The starting design is a 126-residue nanobody directed at a HicB family antitoxin from a type II toxin-antitoxin system of Roseiconus nitratireducens, possibly just one domain of that protein.

Target sequence: MRRHVFQALLTPDEECGGYTICALHYPGVVSEGETLEEAKEGISEAFLAMLESRVAHGESMMYSDLPVVEQEENSRVIRIVVDG

Starting nanobody: EVQLVESGGGLVQPGGSLRLSCAASGRTFNIIAMAWFRQAPGQEREFVAGIIVNSPRVLYADSVRGRFTNSRDNSKNTLYLQMNSLRAEDTAVYYCAAAEDGEERRPSKRGDYDYWGQGTLVTVSS

A model of the two together, with the target as the first chain:
């Protein structure tokens, strides 16, 4: 099992509860959850799936000229640790 | 080991525009967020606008959304704040701040920022 560490952007949904979460440097690696723990588990699973896809297909996607995206003021950048 | 220098402040009439610059220098490779905060007389320093470095992501305080635009020129290591439709309530000293990577960072929270500039004064008055 390898340990992976990456940064994610976590955004609480103040109206409906729960969280959305996305990997900062891995486009398309996103998830959500009703609790922080569920959101963290979801993004970890999405990250591992992305790694399996990149190994199988050799794809790489980095930010370059993406459109500006506004984030909620209550968003947080958090460190995610995944054993996989 | 990171230095921030603000410029561009001045006196402007209500409804006018102003562009602030923040030049960052030193060991900037570990900076994950940069932001503008402001402090009006008699008030606490408050968040205005932020960016998450090396991403297209920006954040705005509700009071400035739609009027202010935050952007960064990566080639010059410079953060900009374009301020339009200025109001008297925008009068403040504006500070540039930068945060290093860590376990958790809230880009809108003053306490999560490690480096600060000396500030540039913006006065909106008729």
């Amino acid at each position: 099992m390898r340990r992976h560490v990456f940064q994610a952007l976590l955004t609480p949904d103040e109206e409906c509860g729960g969280y959305t979460i996305c990997a900062l440097h891995y486009p398309g690696v996103v998830s959500e959850g009703e609790t922080l723990e569920e959101a963290k588990e979801g993004i970890s699973e999405a990250f591992l799936a992305m790694l399996e896809s990149r190994v199988a297909h050799g794809e790489s996607m980095m930010y370059s000229d993406l459109p500006v995206v506004e984030q909620e003021e209550n968003s947080r950048v958090i460190r995610i640790v995944v054993d996989g | 080991e990171v230095q921030l220098v603000e410029s561009g402040g001045g006196l402007v009439q209500p409804g006018g525009s102003l562009r602030l610059s923040c030049a960052a220098s030193g060991r900037t490779f570990n900076i994950i967020a940069m932001a503008w905060f402001r402090q009006a007389p008699g008030q606490e320093r408050e968040f205005v606008a932020g960016i998450i470095v090396n991403s297209p992501r920006v954040l705005y305080a509700d009071s400035v959304r739609g009027r202010f635009t935050n952007s960064r020129d990566n080639s010059k290591n410079t953060l900009y704040l374009q301020m339009n439709s200025l109001r008297a309530e925008d009068t403040a000293v504006y500070y540039c701040a930068a945060a290093e990577d860590g376990e958790e960072r809230r880009p809108s929270k003053r306490g999560d920022y490690d480096y600060w500039g000396q500030g540039t004064l913006v006065t909106v008055s008729s």

Residues are numbered sequentially along each chain, not by an antibody scheme. The nanobody sits along two target strands. In its CDR2, P56 and V58 form backbone hydrogen bonds with the target's V69 and Q71, while I52 and R57 lean on the target's L24. In its CDR3, E103 and R105 pair with the backbone of the target's R79 and V77, and D101 and E104 form salt bridges with the target's R79 and R76.

Every structure and effect described here is computed, with nothing measured in a lab. Each step makes substitutions in the parent sequence, the best nanobody up to that point, and is compared with it.

## Step 1: R105->I

Calculations indicate that R105->I favors complex formation with the target. This CDR3 position keeps its backbone hydrogen bond to the target's V77, and the binder's R106 gains contact with the target's N74. Isoleucine is hydrophobic and suits extended backbones, so it plausibly makes a better neighbor for a strand valine than a long, charged arginine does. The substitution is carried forward.

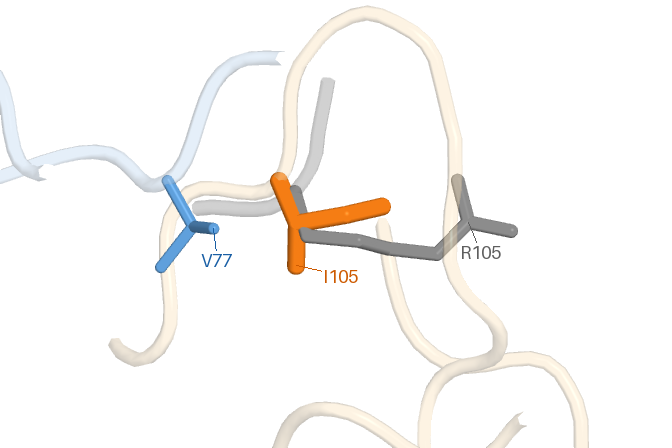
R105->I beside the target's V77, with the old side chain in gray, the new one in orange and target residues in blue. Each close-up shows one of several predicted models, with close polar atoms joined by dashes; some don't hold up in repeat predictions, and the text doesn't count them.

## Step 2: P107->V

Note on P107->V: predicted binding goes up. The CDR3 proline only grazes the target's S75, R76 and V77, and the valine only grazes Q71. Elsewhere, the binder's Y60 and R106 gain hydrogen bonds with the target's E70 and E73, though some side-chain contacts lapse. Removing proline frees a backbone NH and may let the loop settle better. V107 joins the parent sequence.

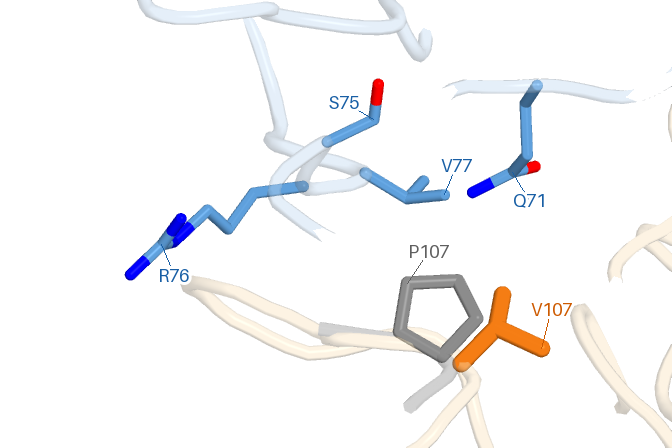
P107->V with the target's Q71, S75, R76 and V77.

## Step 3: G102->A

The change is G102->A, and the binder's modelled hold on the target is neither tighter nor looser. Both residues merely brush the target's R79 from CDR3, so the added methyl group appears to have little to engage. The parent keeps G102.

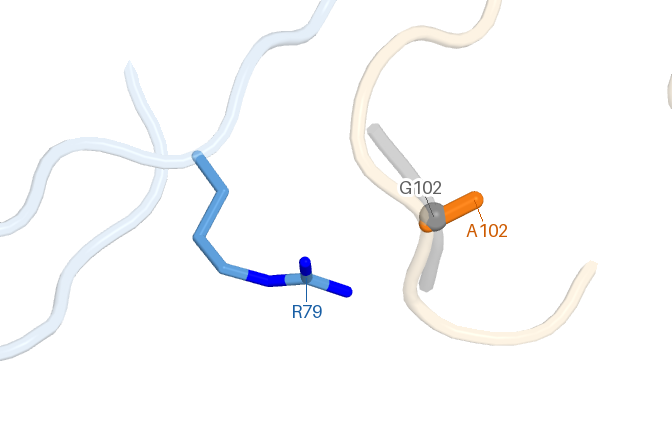
G102->A near the target's R79.

## Step 4: R57->I

Upon R57->I, the complex is predicted to form far less readily. In CDR2, the arginine rests against the target's L9 and V69, and the isoleucine against L9 and Q71. The hydrogen bonds from the binder's Y60 and R106 to the target's E70 and E73 disappear, while other contacts return. That suggests a shifted fit, but hardly explains so large a drop. The parent is unchanged.

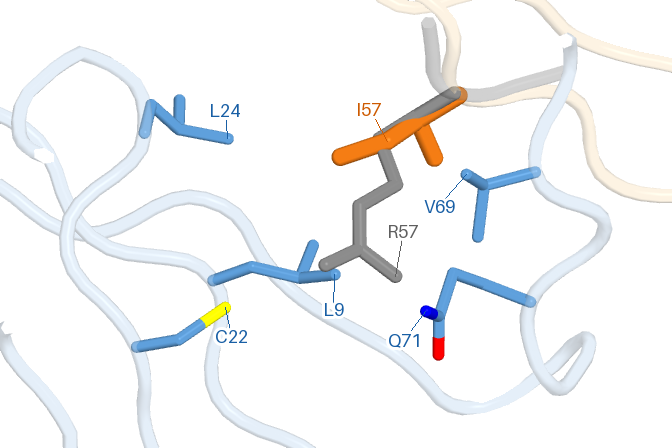
R57->I among the target's L9, C22, L24, V69 and Q71.

## Step 5: D101->E

By calculation, D101->E is neutral toward complex formation. The CDR3 aspartate hydrogen-bonds to the target's Q7 and forms a salt bridge with R79, whereas the longer glutamate hardly engages either. The binder's V53 gains a backbone hydrogen bond to the target's H25. Either that compensates or the aspartate's contacts contribute little. D101 stays.

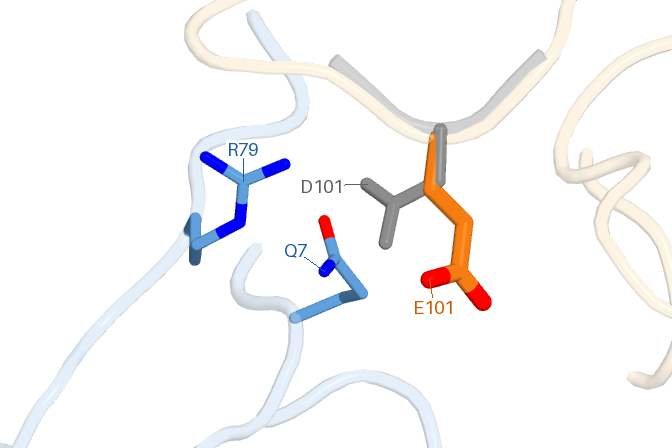
D101->E with the target's Q7 and R79.

## Step 6: A33->L + R57->I

Note on A33->L + R57->I: predicted binding rises. Position 33, in CDR1, has no lasting target contact as either residue. Position 57 trades the target's L9 and V69 for L24 and Q71, and the binder's I32 now lies against the target's L24 and H25, although I52 loses V77.

R57->I alone does much worse in this same parent, so L33 makes the difference here. It may act indirectly, positioning the loops so that I32 and I57 meet the hydrophobic L24. Since A33->L is not tried alone, its value without I57 is unknown. Both substitutions are carried forward.

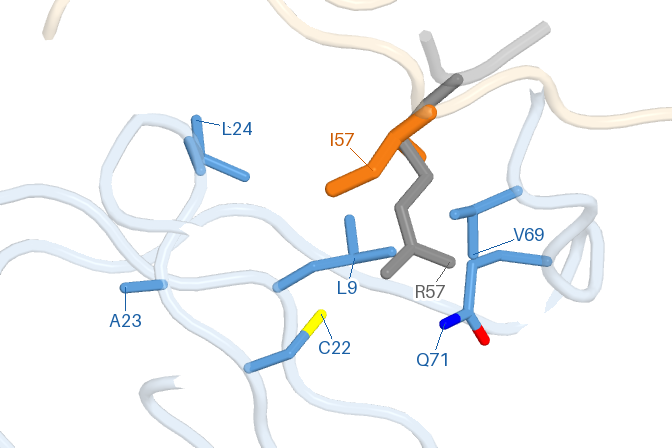
R57->I, made together with A33->L, among the target's L9, C22, A23, L24, V69 and Q71.

## Step 7: E103->S

With E103->S, the computed hold on the target is about the same. The CDR3 glutamate makes a backbone hydrogen bond and a salt bridge with the target's R79, while serine just skims V77. These bonds seem dispensable, perhaps because water competes well for exposed polar groups. The parent retains E103.

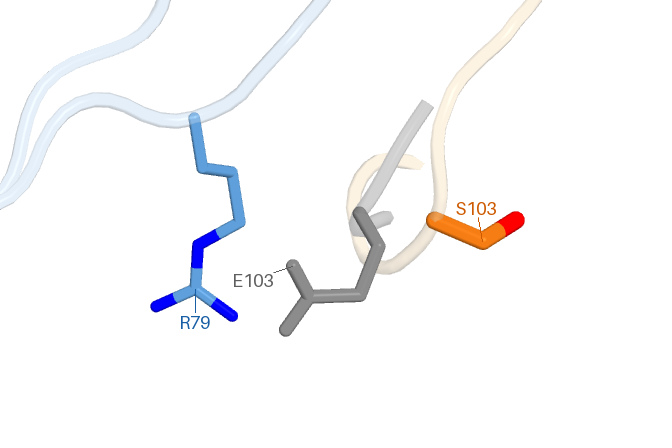
E103->S beside the target's R79.

## Step 8: I57->A

Upon I57->A, the modelled complex forms less readily. Isoleucine presses against the target's L24 and Q71, which alanine scarcely reaches, and the binder's I32 loses the target's H25. In this parent, position 57 appears to need enough bulk to fill the space beside L24. I57 stays.

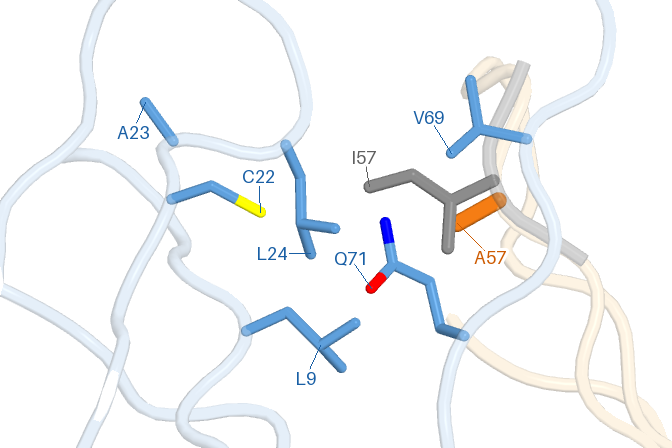
I57->A among the target's L9, C22, A23, L24, V69 and Q71.

## Step 9: L59->S

Calculations indicate that L59->S strongly disfavors complex formation. The CDR2 leucine nestles against the target's L9 and Q71, whereas serine makes only glancing contact with Q71, E72 and E73. The binder's V53 and S55 also lose their hydrogen bonds to the target's H25 and L24. A small polar side chain probably leaves a gap that unsettles the loop. The substitution is dropped.

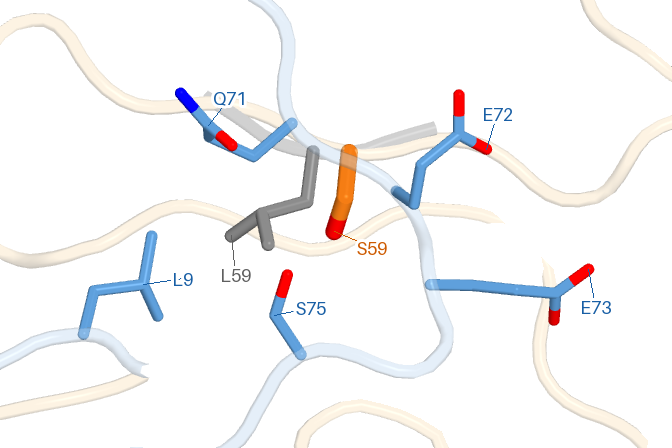
L59->S with the target's L9, Q71, E72, E73 and S75.

## Step 10: L59->I

Note on L59->I: predicted binding stays put. Isoleucine gives up the target's L9 but lies along Q71, E72 and E73. Aliphatic bulk of about leucine's size thus seems to matter more than touching L9 itself. The parent keeps L59.

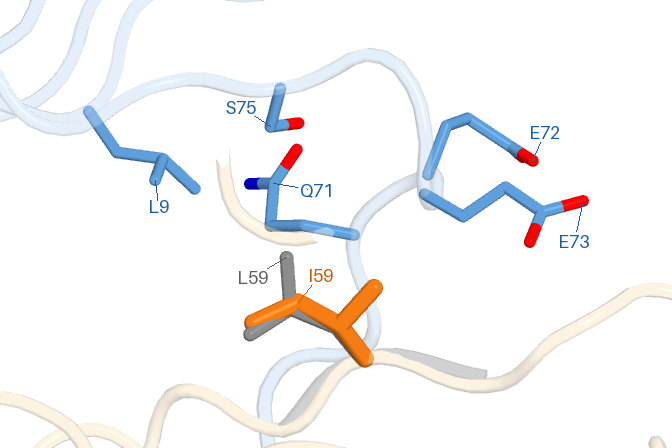
L59->I with the target's L9, Q71, E72, E73 and S75.

## Step 11: I52->Y

The change is I52->Y, and the predicted hold is far looser. Isoleucine at this CDR2 position sits against the target's L24. With tyrosine, the binder cannot be placed reliably, so there are no new contacts to interpret. The ring may be too large for a site suited to a compact hydrophobic residue. I52 stays.

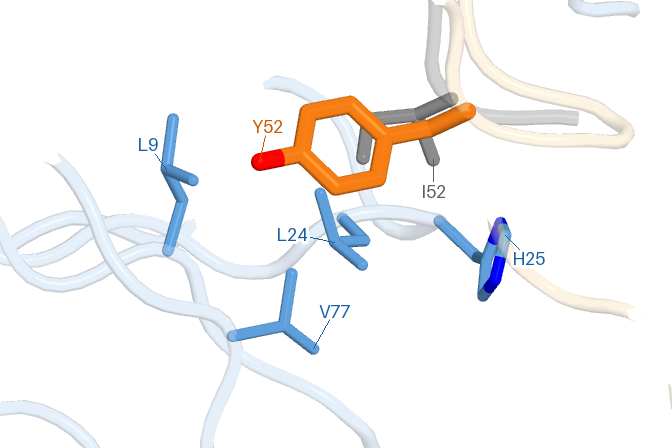
I52->Y with the target's L9, L24, H25 and V77.

## Step 12: L59->H

Upon L59->H, the complex is expected to form much less readily. Histidine leaves the target's L9, contacts Q71 and E73, and hydrogen-bonds to S75. As with serine, the binder's V53 and S55 lose their hydrogen bonds, and I57 also comes off the target's L24. The new polar contact apparently cannot repay the disturbance to CDR2. The parent is unchanged.

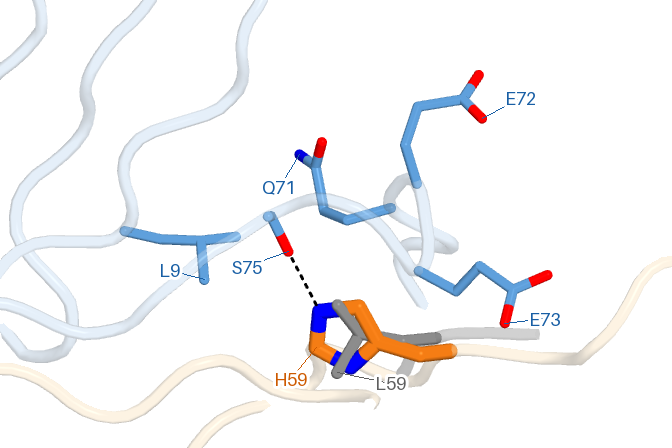
L59->H with the target's L9, Q71, E72, E73 and S75.

## Step 13: L59->I + G102->L

In the calculations, L59->I + G102->L is neutral toward complex formation. I59 repeats its contacts from step 10, and L102, like glycine, only brushes the target's R79. Because L59->I alone is also neutral, position 102 seems indifferent even to a large side chain. Neither substitution is kept.

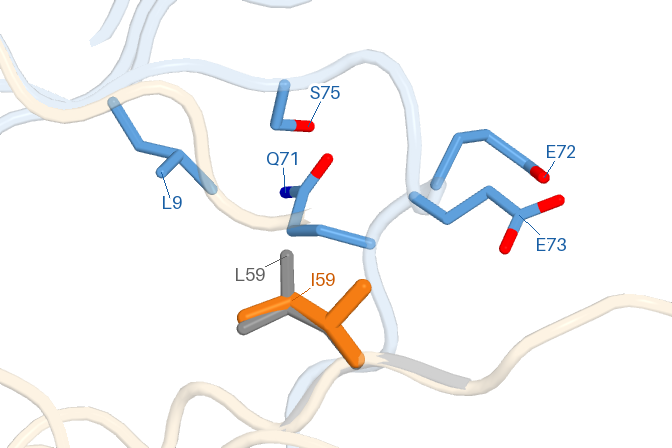
L59->I, made together with G102->L, near the target's L9, Q71, E72, E73 and S75.

## Step 14: I105->R

Note on I105->R: predicted binding goes down. The backbone hydrogen bond to the target's V77 survives, but isoleucine's side-chain contact with that valine is lost, as are several binder contacts with the target's L24 and H25. This reversal of step 1 supports a preference for a hydrophobic side chain here. I105 stays.

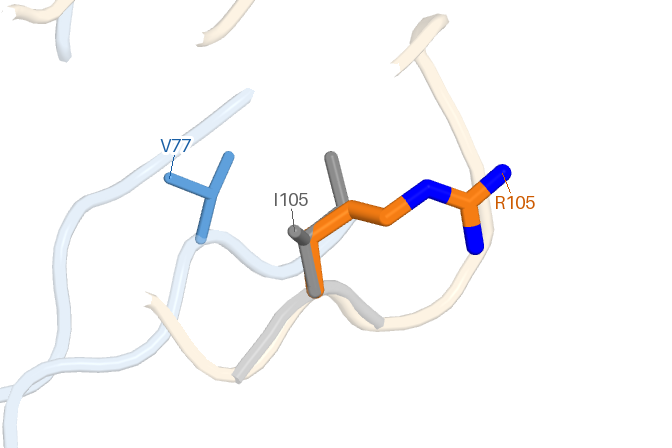
I105->R beside the target's V77.

## Step 15: I52->E + I105->E

With I52->E + I105->E, the computed hold is far looser. The isoleucines rest on the target's L24 and V77, respectively, and the variant has no dependable placement on the target. Putting carboxylates against nonpolar side chains is probably costly, though the two effects cannot be separated. Both substitutions are dropped.

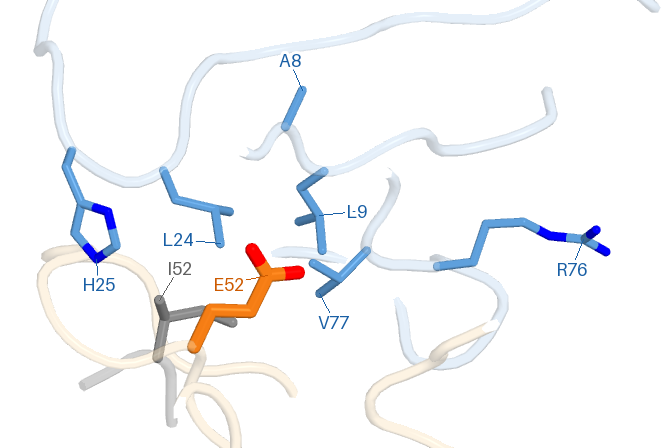
I52->E, with the double variant laid onto the parent's pose, near the target's A8, L9, L24, H25, R76 and V77.

## Step 16: V53->M

Upon V53->M, the modelled complex forms about as readily. Both residues hydrogen-bond to the target's H25 through the CDR2 backbone, which likely explains why the side chain matters little. The parent keeps V53.

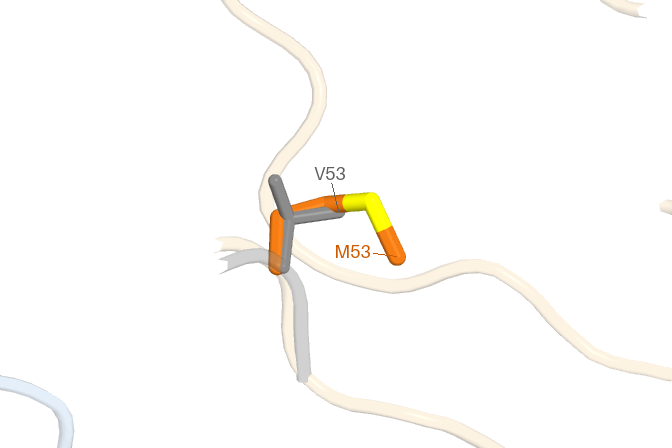
V53->M, with no target residue close enough to be drawn.

## Step 17: L59->Y + D101->T

Calculations indicate that L59->Y + D101->T strongly disfavors complex formation. Tyrosine keeps the target's L9 and Q71 and adds E72, while threonine gives up the aspartate's bonds to Q7 and R79. The binder's I105 also loses side-chain contact with the target's V77. Earlier steps make the ring at 59 the likelier cause, since histidine fares badly there and D101->E sheds the same bonds without penalty, but neither substitution is isolated. The parent is unchanged.

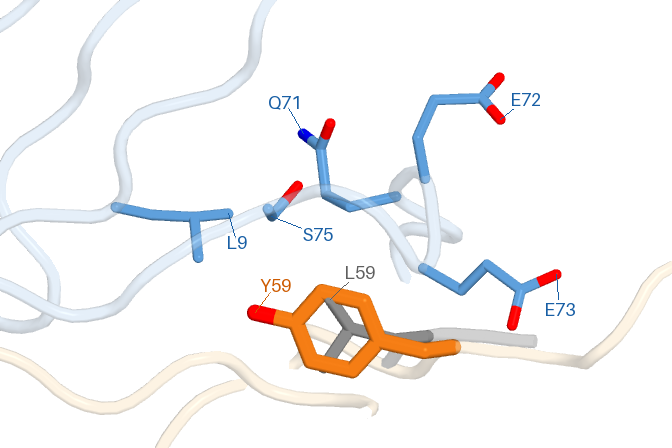
L59->Y, made together with D101->T, near the target's L9, Q71, E72, E73 and S75.

## Step 18: V58->I + R106->Y

Note on V58->I + R106->Y: predicted binding holds steady. In CDR2, I58 preserves the backbone pairing with the target's V69 and Q71 and the contact with V68, but loses E70. In CDR3, Y106 stays against the target's R76 and adds a hydrogen bond to it. Both substitutions may be minor, or they may offset each other. Neither is kept.

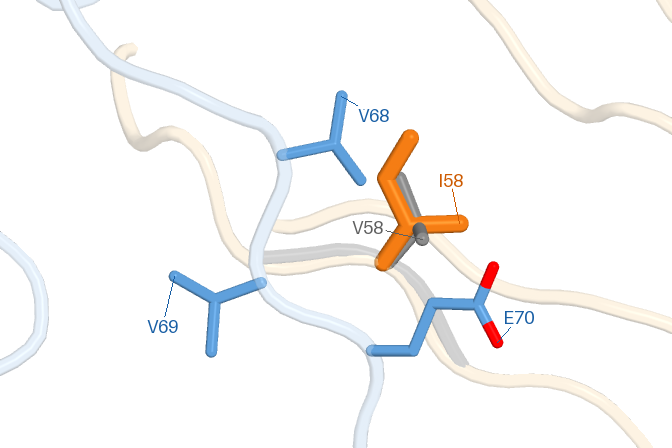
V58->I, made together with R106->Y, beside the target's V68, V69 and E70.

## The resulting design

The best design is the one from step 6, carrying A33->L + R57->I + R105->I + P107->V. It is predicted to bind far better than the starting nanobody, and its interface is modelled with confidence.

Final sequence: EVQLVESGGGLVQPGGSLRLSCAASGRTFNIILMAWFRQAPGQEREFVAGIIVNSPIVLYADSVRGRFTNSRDNSKNTLYLQMNSLRAEDTAVYYCAAAEDGEEIRVSKRGDYDYWGQGTLVTVSS

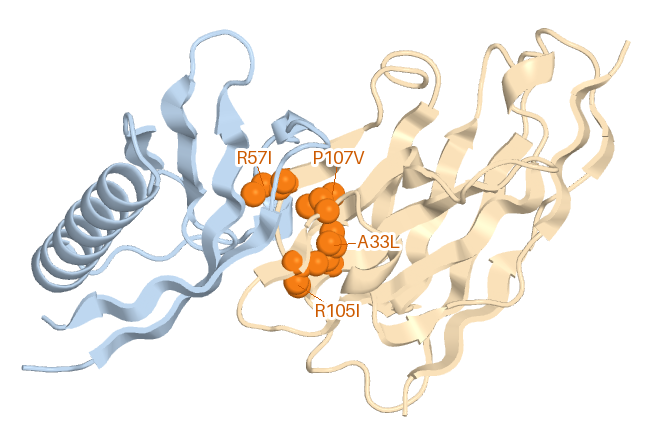
The whole final complex, with the target in pale blue, the binder in pale orange and the side chains that differ from the start as orange spheres.

## What the predictions favor

The predictions favor a binder that pairs its backbone with two target strands and covers the nearby nonpolar surface. In the final design, the binder's P56 and V58 pair with the target's V69 and Q71, while E103, I105 and V107 pair with R79, V77 and S75.

Medium-sized aliphatic side chains appear to carry the interface. The binder's I32, I52 and I57 gather around the target's L24, leucine or isoleucine at 59 lies against Q71, and I105 covers V77. Valine is preferred to proline at 107. I57 is favored only in company with L33, so the two belong together.

The binder's positions 53 and 102 tolerate the larger side chains tried, and the salt bridges from D101 and E103 to the target's R79 can each be lost with little predicted cost. The substitutions to avoid are tyrosine at 52, alanine at 57, serine, histidine and probably tyrosine at 59, arginine at 105, and the pair of glutamates at 52 and 105.